Nanobody edits against a Bacillales N-acetyltransferase

Target N-acetyltransferase: MEIKQTVNKFYVGEESQPSAEITFVPAGDQRFIIDHTFVSDDLRGQGMGLQLVERVVQHAREQGKMIVPLCPFAKKTIDQHQHLQDVLVK

Starting nanobody, numbered sequentially rather than by an antibody scheme: QVQLQESGGGLVQAGGSLRLSCAASGSISSFLASGWYRQAPGKEREFVAAIISDGITAYADSVKGRFTISRDNAKNTVYLQMNSLKPEDTAVYYCAVNTGSPYDKRYWGQGTQVTVSS

Predicted starting complex, target first:
């Protein structure tokens, strides 16, 4: 399944009603805030949540920004995957 | 089901203050993150402030130092104290809550209008 991007989200399916999405907002010049992650039940067990978090992390690296994971799923995901932790705001 | 009810909006002069409330009701035991968003006419909805269950807060740069988010867990209510209001703060303000599950969509309120006159 193809992950698509708009200015403030990565998503699967239709932009207006995605079957999975992760949204983030800029917070100054140095940070993104991840504020929401959603994965439909149809996509359970496919690692879609992790893939979405990985995409935001890659995006933050490319922009030279750090991440504030206000979304609880995103925070847990980054905490459990050491290779994603270089972008965490401390 | 969870219902969110915002209140506290209204008309205020620039430099004034308002306090928004978002009361949650229904059978939910795990509000892990709550936040406020706003949308001005013709603009996209934008993030304002959020608070998560361990008390960590974040603010948009445009409101930092002027707005304060807080939560009263006993009342299942999130507050946004808005001080030093500016005409550019005029918008419909929406409350949102996240659970800890990525399989739940965010819950949204219906919004409350804030209008700041110069």
């Amino acid at each position: 399944m193809e992950i698509k991007q708009t200015v403030n989200k990565f998503y699967v399916g239709e932009e207006s009603q995605p079957s999975a999405e992760i949204t983030f907002v800029p917070a100054g010049d140095q940070r993104f805030i991840i504020d929401h992650t959603f994965v439909s039940d149809d996509l359970r067990g496919q690692g879609m949540g992790l893939q979405l978090v990985e995409r935001v992390v890659q995006h933050a690296r490319e922009q030279g920004k750090m991440i504030v994971p206000l979304c609880p799923f995103a925070k847990k995901t980054i905490d459990q995957h050491q290779h994603l932790q270089d972008v965490l705001v401390k | 089901q969870v219902q969110l009810q915002e209140s506290g909006g209204g008309l205020v002069q620039a430099g004034g203050s308002l306090r928004l409330s978002c009361a949650a009701s229904g059978s939910i035991s795990s509000f892990l993150a709550s936040g406020w968003y706003r949308q001005a006419p013709g603009k996209e909805r934008e993030f304002v402030a959020a608070i998560i269950s361990d008390g960590i807060t974040a603010y948009a740069d445009s409101v930092k130092g002027r707005f304060t988010i807080s939560r009263d867990n006993a009342k299942n209510t999130v507050y946004l104290q808005m001080n030093s209001l500016k005409p550019e703060d005029t918008a419909v303000y929406y409350c949102a809550v996240n659970t800890g599950s990525p399989y739940d969509k965010r819950y949204w309120g219906q919004g409350t209008q804030v209008t700041v006159s110069s």

All structures and effects on binding described here come from computation, and none was measured in an experiment.

1. What does A58Y/T99I do to the starting nanobody, our first template? The variant is a much poorer predicted binder. In the template, Ala58 in CDR2 only grazes the target's Ile33, and Thr99 in CDR3 only grazes its Pro72. With the larger side chains, no reliable bound arrangement emerges, so there are no new contacts to explain the result. Both edits are dropped.

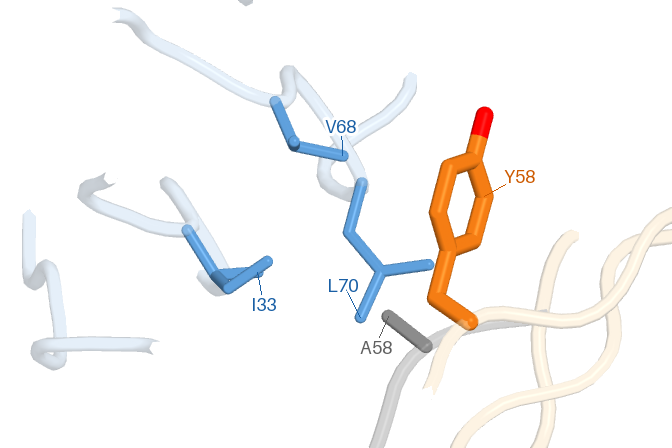
A58Y beside the target's Ile33, Val68 and Leu70, with the old side chain gray, the new one orange and target residues blue. Dashes in these pictures mark polar contacts in a single prediction; the description keeps to bonds found in a majority of the models.

2. How does A33S/A58E fare? It is a better predicted binder and becomes the template. Ser33 in CDR1 rests on the target's Pro72, just as alanine did. Glu58 forms a salt bridge with the target's Arg31 and packs against its Val68, although the binder's Asp61 loses a hydrogen bond to the target backbone at Gly28. Glutamate's charged tip and nonpolar stem plausibly suit this mixed surface, but neither edit is tested alone.

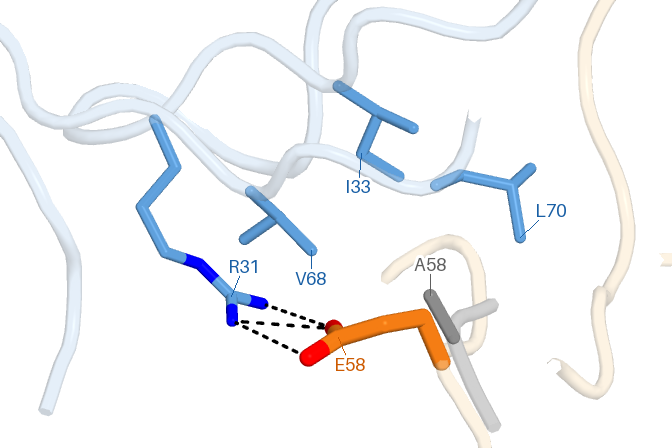
A58E with the target's Arg31, Ile33, Val68 and Leu70.

3. What happens with the bulkier side chains of S33M/N98W? Predicted binding is poorer, and the template stays. Met33 keeps the contact with the target's Pro72 and also reaches Leu70. In CDR3, Trp98 retains asparagine's hydrogen bond to the backbone of the target's Asp35, but loses the bond to His36 and the packing on Pro72. A compact amide may fit this spot more easily than a large ring.

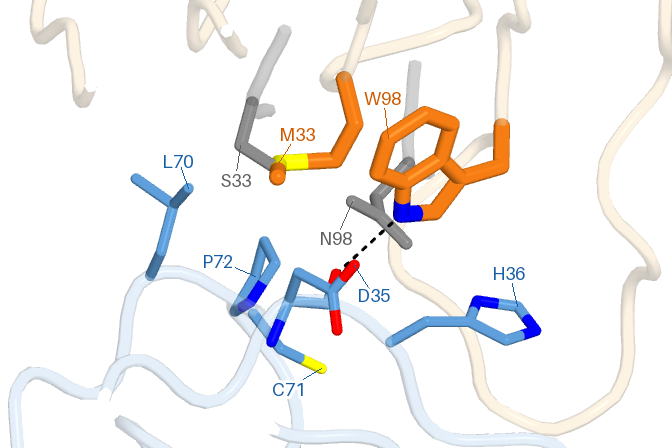
N98W and S33M with the target's Asp35, His36, Leu70, Cys71 and Pro72.

4. And S33F/K105R? This pair gives a better predicted binder, and both edits are carried forward. Phe33 lies against the target's Asp35 and Leu70 instead of Pro72. Arg105 in CDR3 keeps lysine's packing on the target's Phe38 and adds a hydrogen bond to its backbone at Pro18. Elsewhere, the binder's Phe47 gains the target's Ala27, and its Glu58 trades the target's Val68 for Ile33. The ring's broad surface and arginine's reach could each contribute.

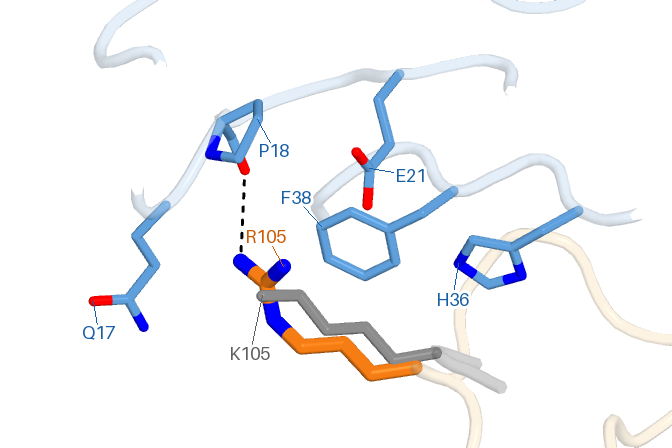
K105R with the target's Gln17, Pro18, Glu21, His36 and Phe38.

5. What comes of placing leucine in both CDR2 and CDR3, with I52L/R106L? The result is a far poorer predicted binder, so neither edit is kept. Leu52 packs on the target's Leu70, which isoleucine only brushed. Leu106 still touches the target's His36, but cannot supply arginine's salt bridge and hydrogen bond to Asp35. The binder's Asn98 and Pro102 also lose bonds to the target backbone. Removing a charged partner from Asp35 probably outweighs the added packing.

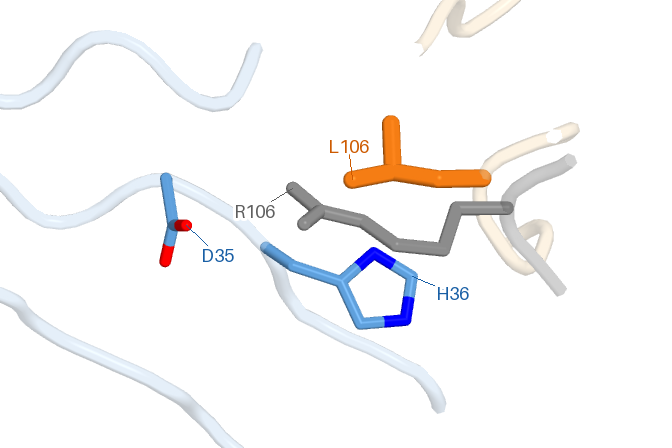
R106L with the target's Asp35 and His36.

6. How does CDR3 respond to D104N/R105G? The variant is a much poorer predicted binder and is set aside. Asp104 had only a faint contact with the target's His36 and Phe38, and asparagine makes no lasting one. Gly105 has no side chain to replace arginine's bond to the target's Pro18 or its packing on Phe38. Glycine may also loosen the loop.

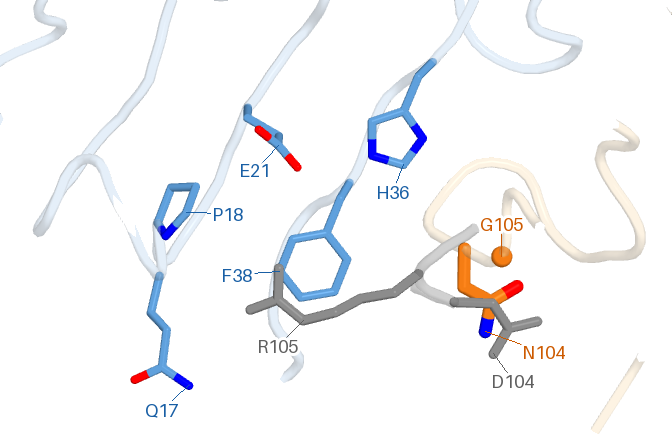
R105G and D104N with the target's Gln17, Pro18, Glu21, His36 and Phe38.

7. What is the effect of F33V/Y103F? Predicted binding becomes far poorer, leaving the template unchanged. Val33 still meets the target's Leu70 but no longer covers Asp35. In CDR3, Tyr103 packed on the target's Val39 and Arg44, whereas Phe103 just skims Phe38 and Arg44. Packing thins at both sites, so this variant cannot tell us whether the lost ring or the lost hydroxyl matters more.

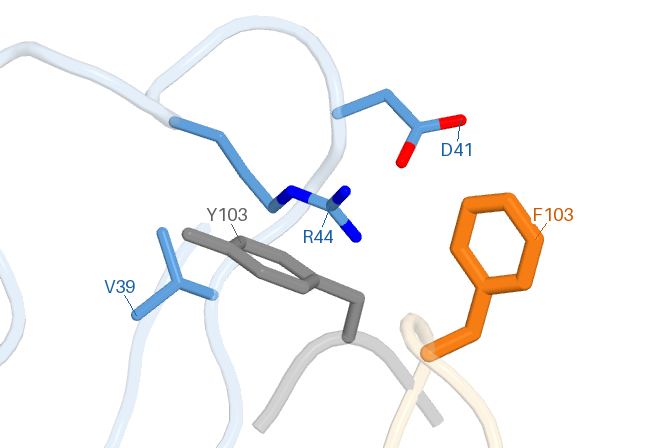
Y103F with the target's Val39, Asp41 and Arg44.

8. Where does G100H/D104M leave the design? It yields a much poorer predicted binder, and the template stands. Gly100 lightly touched the target's Pro72 and Phe73, while His100 finds no stable partner. Met104 hardly reaches the target's His36. Between them, the binder's Pro102 loses its backbone bond with the target's Val39 and its packing on Phe73. The larger residues may disturb the shape of CDR3, harming a neighbor that was not edited.

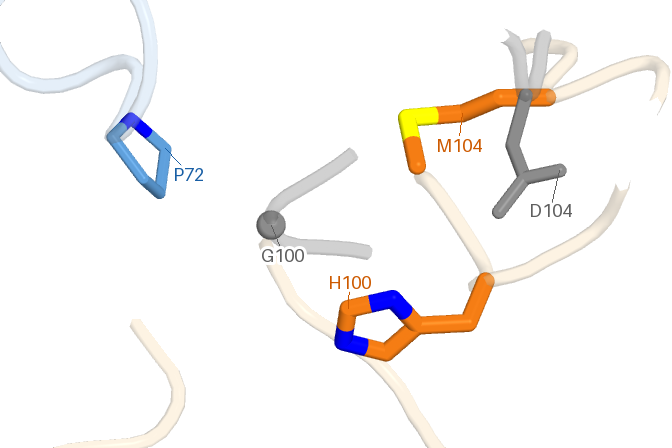
D104M and G100H with the target's Pro72.

9. What about L32N/D104T? The variant is a better predicted binder and takes over as the template. Asn32 in CDR1 packs on the target's Pro72, as leucine did. Where aspartate made only glancing contact, Thr104 hydrogen bonds with the target's His36 and Thr37, partly backbone to backbone, and packs on Pro72. The binder's Pro102 switches its backbone bond from the target's Val39 to Phe73. Threonine's short, hydroxyl-bearing side chain seems to let CDR3 settle against the target strand, though its share of the gain is not isolated.

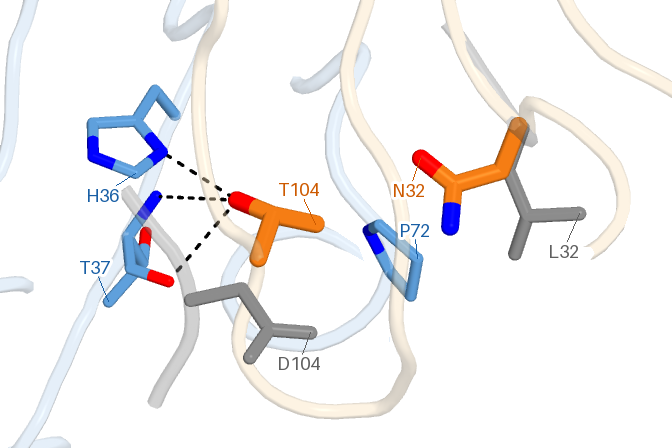
D104T and L32N with the target's His36, Thr37 and Pro72, the old binder overlaid on the new pose.

10. What follows from N32P/E58S? A far poorer predicted binder results, and both edits are discarded. The nanobody shifts on the target: Pro32 meets the target's Leu70 instead of Pro72, and Ser58 bonds to the target backbone at Pro26 in place of glutamate's packing on Val68 and Leu70. The binder's framework Tyr37 loses its bond to the target's Asp35, and its Glu44 approaches the target's like-charged Glu15. Either a stiffened CDR1 or the shorter side chain at 58 could cause the shift.

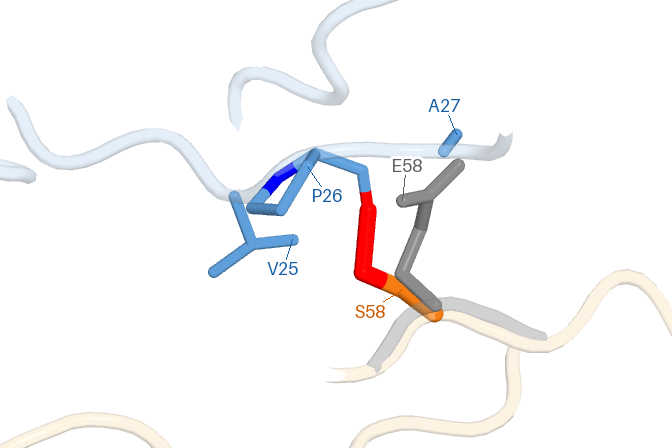
E58S with the target's Val25, Pro26 and Ala27, the old binder overlaid on the new pose.

11. How does F33Y/N98I compare with the template? It is a much poorer predicted binder and is not retained. Tyr33 keeps the packing on the target's Asp35 and Leu70, and takes up a hydrogen bond to the Asp35 backbone. Ile98 loses asparagine's bond to that backbone, as does the binder's Arg106. The new hydroxyl may compete with existing donors, while isoleucine's side chain offers the strand nothing polar.

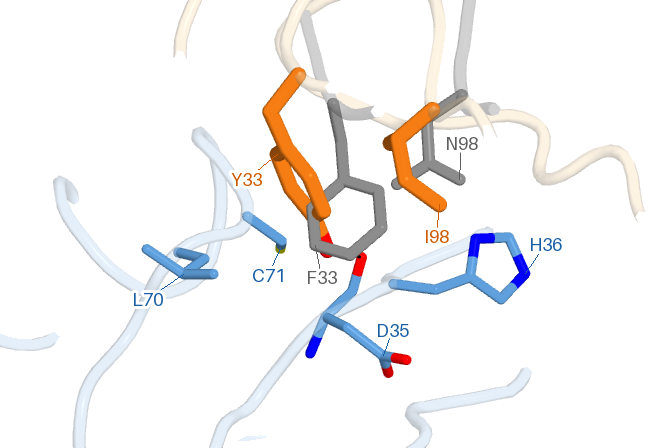
F33Y and N98I with the target's Asp35, His36, Leu70 and Cys71.

12. What does N32Y/T104Q bring? Predicted binding is about the same, so the template is kept. Tyr32 rests on the target's Pro72, like the residues before it. Gln104 gives up threonine's bonds with the target's His36 and Thr37, but the binder's Pro102 regains its backbone bond with the target's Val39, and its Arg105 reaches the target's Gln17 and Pro18. This alternative CDR3 arrangement may compensate, which suggests that threonine's bonds are replaceable.

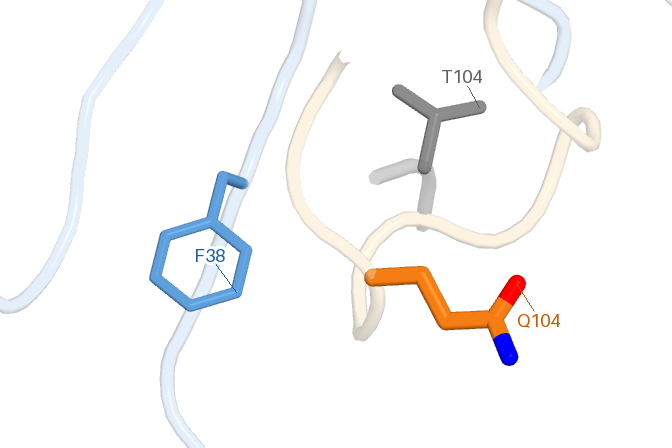
T104Q with the target's Phe38, the old binder overlaid on the new pose.

13. What happens when a charge is reversed and a ring enlarged, in E58K/Y103W? The variant is a far poorer predicted binder, and the template holds. Trp103 packs on the same target residues as tyrosine: Thr37, Phe38, Val39, Arg44 and Phe73. Lys58 keeps the target's Leu70 but loses Val68, and the binder's Asn32 and Ile52 lose their packing on the target. Lysine may be unwelcome near the target's Arg31, or tryptophan too bulky; the contacts do not settle which.

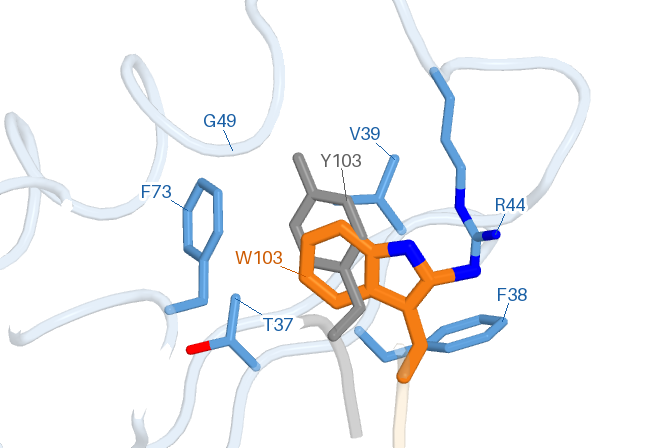
Y103W with the target's Thr37, Phe38, Val39, Arg44, Gly49 and Phe73.

14. And if two tyrosines are replaced, with Y59I/Y103F? The variant is neither a better nor a poorer predicted binder, and the template remains. Position 59 in CDR2 bonds to the target's Arg31 through its backbone, which isoleucine does equally well. Phe103 preserves all of tyrosine's packing. In this template the hydroxyl at 103 appears dispensable. That casts suspicion on F33V in variant 7, although CDR3 sat differently there.

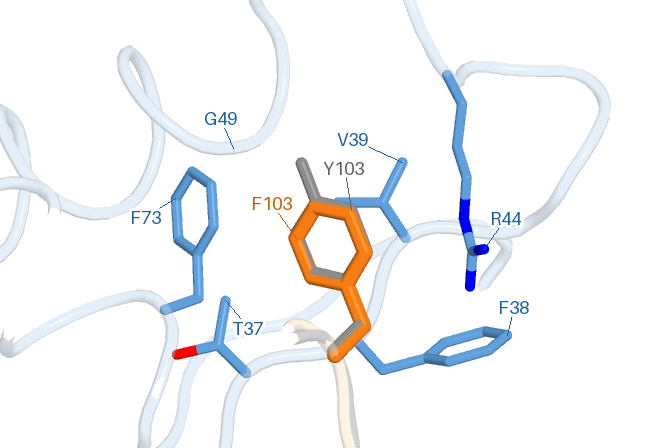
Y103F with the target's Thr37, Phe38, Val39, Arg44, Gly49 and Phe73.

15. How does Y103H/T104P turn out? It makes a much poorer predicted binder and goes no further. His103 keeps the target's Phe38 and gains a hydrogen bond to Asp41, but leaves Thr37, Val39, Arg44 and Phe73. Pro104, with neither a backbone NH nor a hydroxyl, loses threonine's bonds to the target's His36 and Thr37. The binder's Pro102 also lets go of the target's Phe73. One new polar partner seems a poor exchange for so much of the loop's hold.

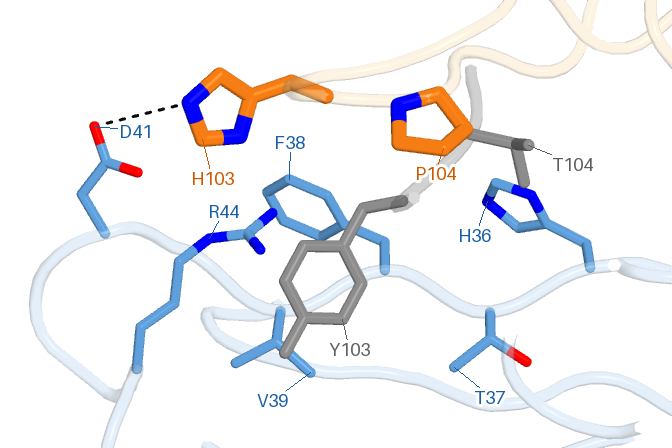
Y103H and T104P with the target's His36, Thr37, Phe38, Val39, Asp41 and Arg44, the old binder overlaid on the new pose.

16. What does T104Y/R106V do? Predicted binding is far poorer, so the template is unchanged. Tyr104 only brushes the target's Thr37 and Phe38, without threonine's hydrogen bonds. Val106 packs on the target's His36 but loses the salt bridge and hydrogen bond to Asp35. Since variant 12 gives up threonine's bonds at little net cost, the missing arginine is the likelier cause, in line with variant 5.

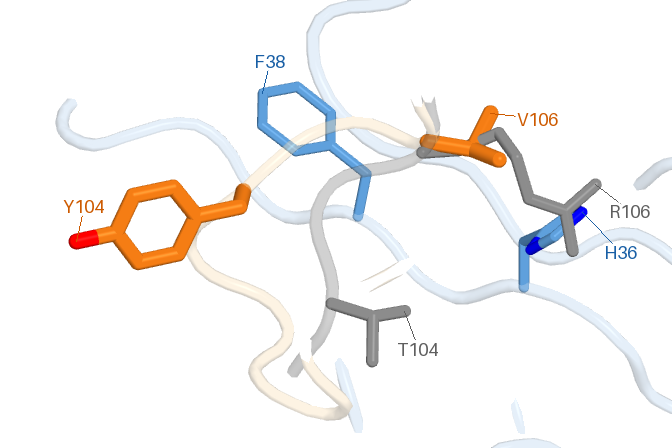
T104Y and R106V with the target's His36 and Phe38, the old binder overlaid on the new pose.

17. What if the ring moves along CDR3, as in Y103G/R105Y? This is a much poorer predicted binder, and the edits are dropped. The nanobody changes position, with Gly103 making a backbone bond to the target's Glu21 in place of tyrosine's broad packing. Tyr105 bonds to the target's Thr23 and packs there and on His36, where arginine had only light contact in this template. The binder's Pro102 leaves the target's Phe73. A ring at 105 apparently cannot stand in for one at 103.

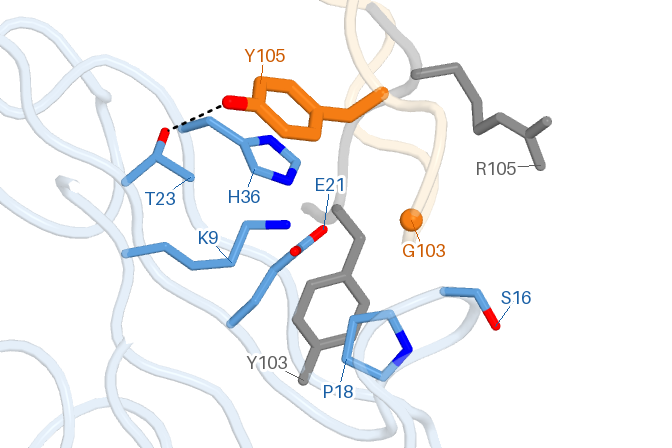
Y103G and R105Y with the target's Lys9, Ser16, Pro18, Glu21, Thr23 and His36, the old binder overlaid on the new pose.

18. What is the outcome of Y59Q/R106W? The variant is a far poorer predicted binder and is not adopted. No dependable pose is found, so the new contacts are unknown. In the template, Tyr59 bonds to the target's Arg31 through its backbone, and Arg106 pairs with the target's Asp35. Position 59 tolerates isoleucine, whereas every variant lacking Arg106 fares badly, so the tryptophan is the stronger suspect.

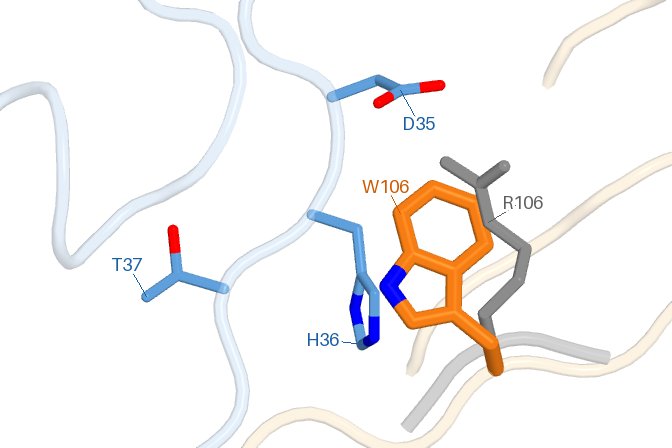
R106W with the target's Asp35, His36 and Thr37, the variant overlaid on the template's pose.

The best design overall is variant 9, which differs from the start by L32N/A33F/A58E/D104T/K105R. It is a far better predicted binder than the starting nanobody, and its interface is modelled with confidence.

Final nanobody: QVQLQESGGGLVQAGGSLRLSCAASGSISSFNFSGWYRQAPGKEREFVAAIISDGITEYADSVKGRFTISRDNAKNTVYLQMNSLKPEDTAVYYCAVNTGSPYTRRYWGQGTQVTVSS

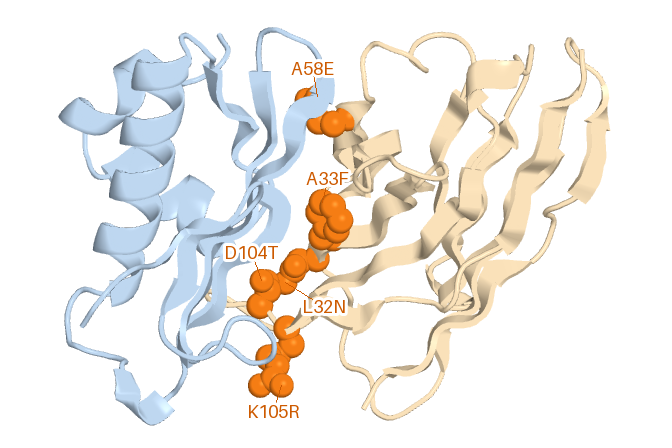
The whole final complex, with the target pale blue, the binder pale orange and the side chains that differ from the start as orange spheres.

What does this target want from a binder? Because the edits came in pairs, preferences at single positions are inferences. Above all, the predictions favor polar partners around the target's Asp35: the binder's Arg106 for a salt bridge, Tyr37 for a hydrogen bond and Asn98 for a bond to the backbone. In CDR3 they favor tyrosine or phenylalanine at 103, lying against the target's Thr37 to Val39, Arg44 and Phe73, with Pro102 alongside. Threonine at 104 bonds to the target's His36 and Thr37, though glutamine does about as well when paired with Tyr32.

Across the rest of the interface, the predictions favor Phe33 over the target's Asp35 and Leu70, and Glu58 against its Val68 and Leu70. The framework contributes too, with Phe47 on the target's Val25, Ala27 and Ile33, and Asp61 in a salt bridge with its Arg31. Binder positions 32 and 59 appear more forgiving.

The predictions argue against hydrophobic replacements for the binder's Arg106 or Asn98, glycine or histidine at 103, and tyrosine, serine or lysine at 58. Variants that introduce proline at 32 or 104, glycine at 105 or histidine at 100 also fare badly. A new contact is worth seeking only if the hold on the target strand from Asp35 to Val39 survives it.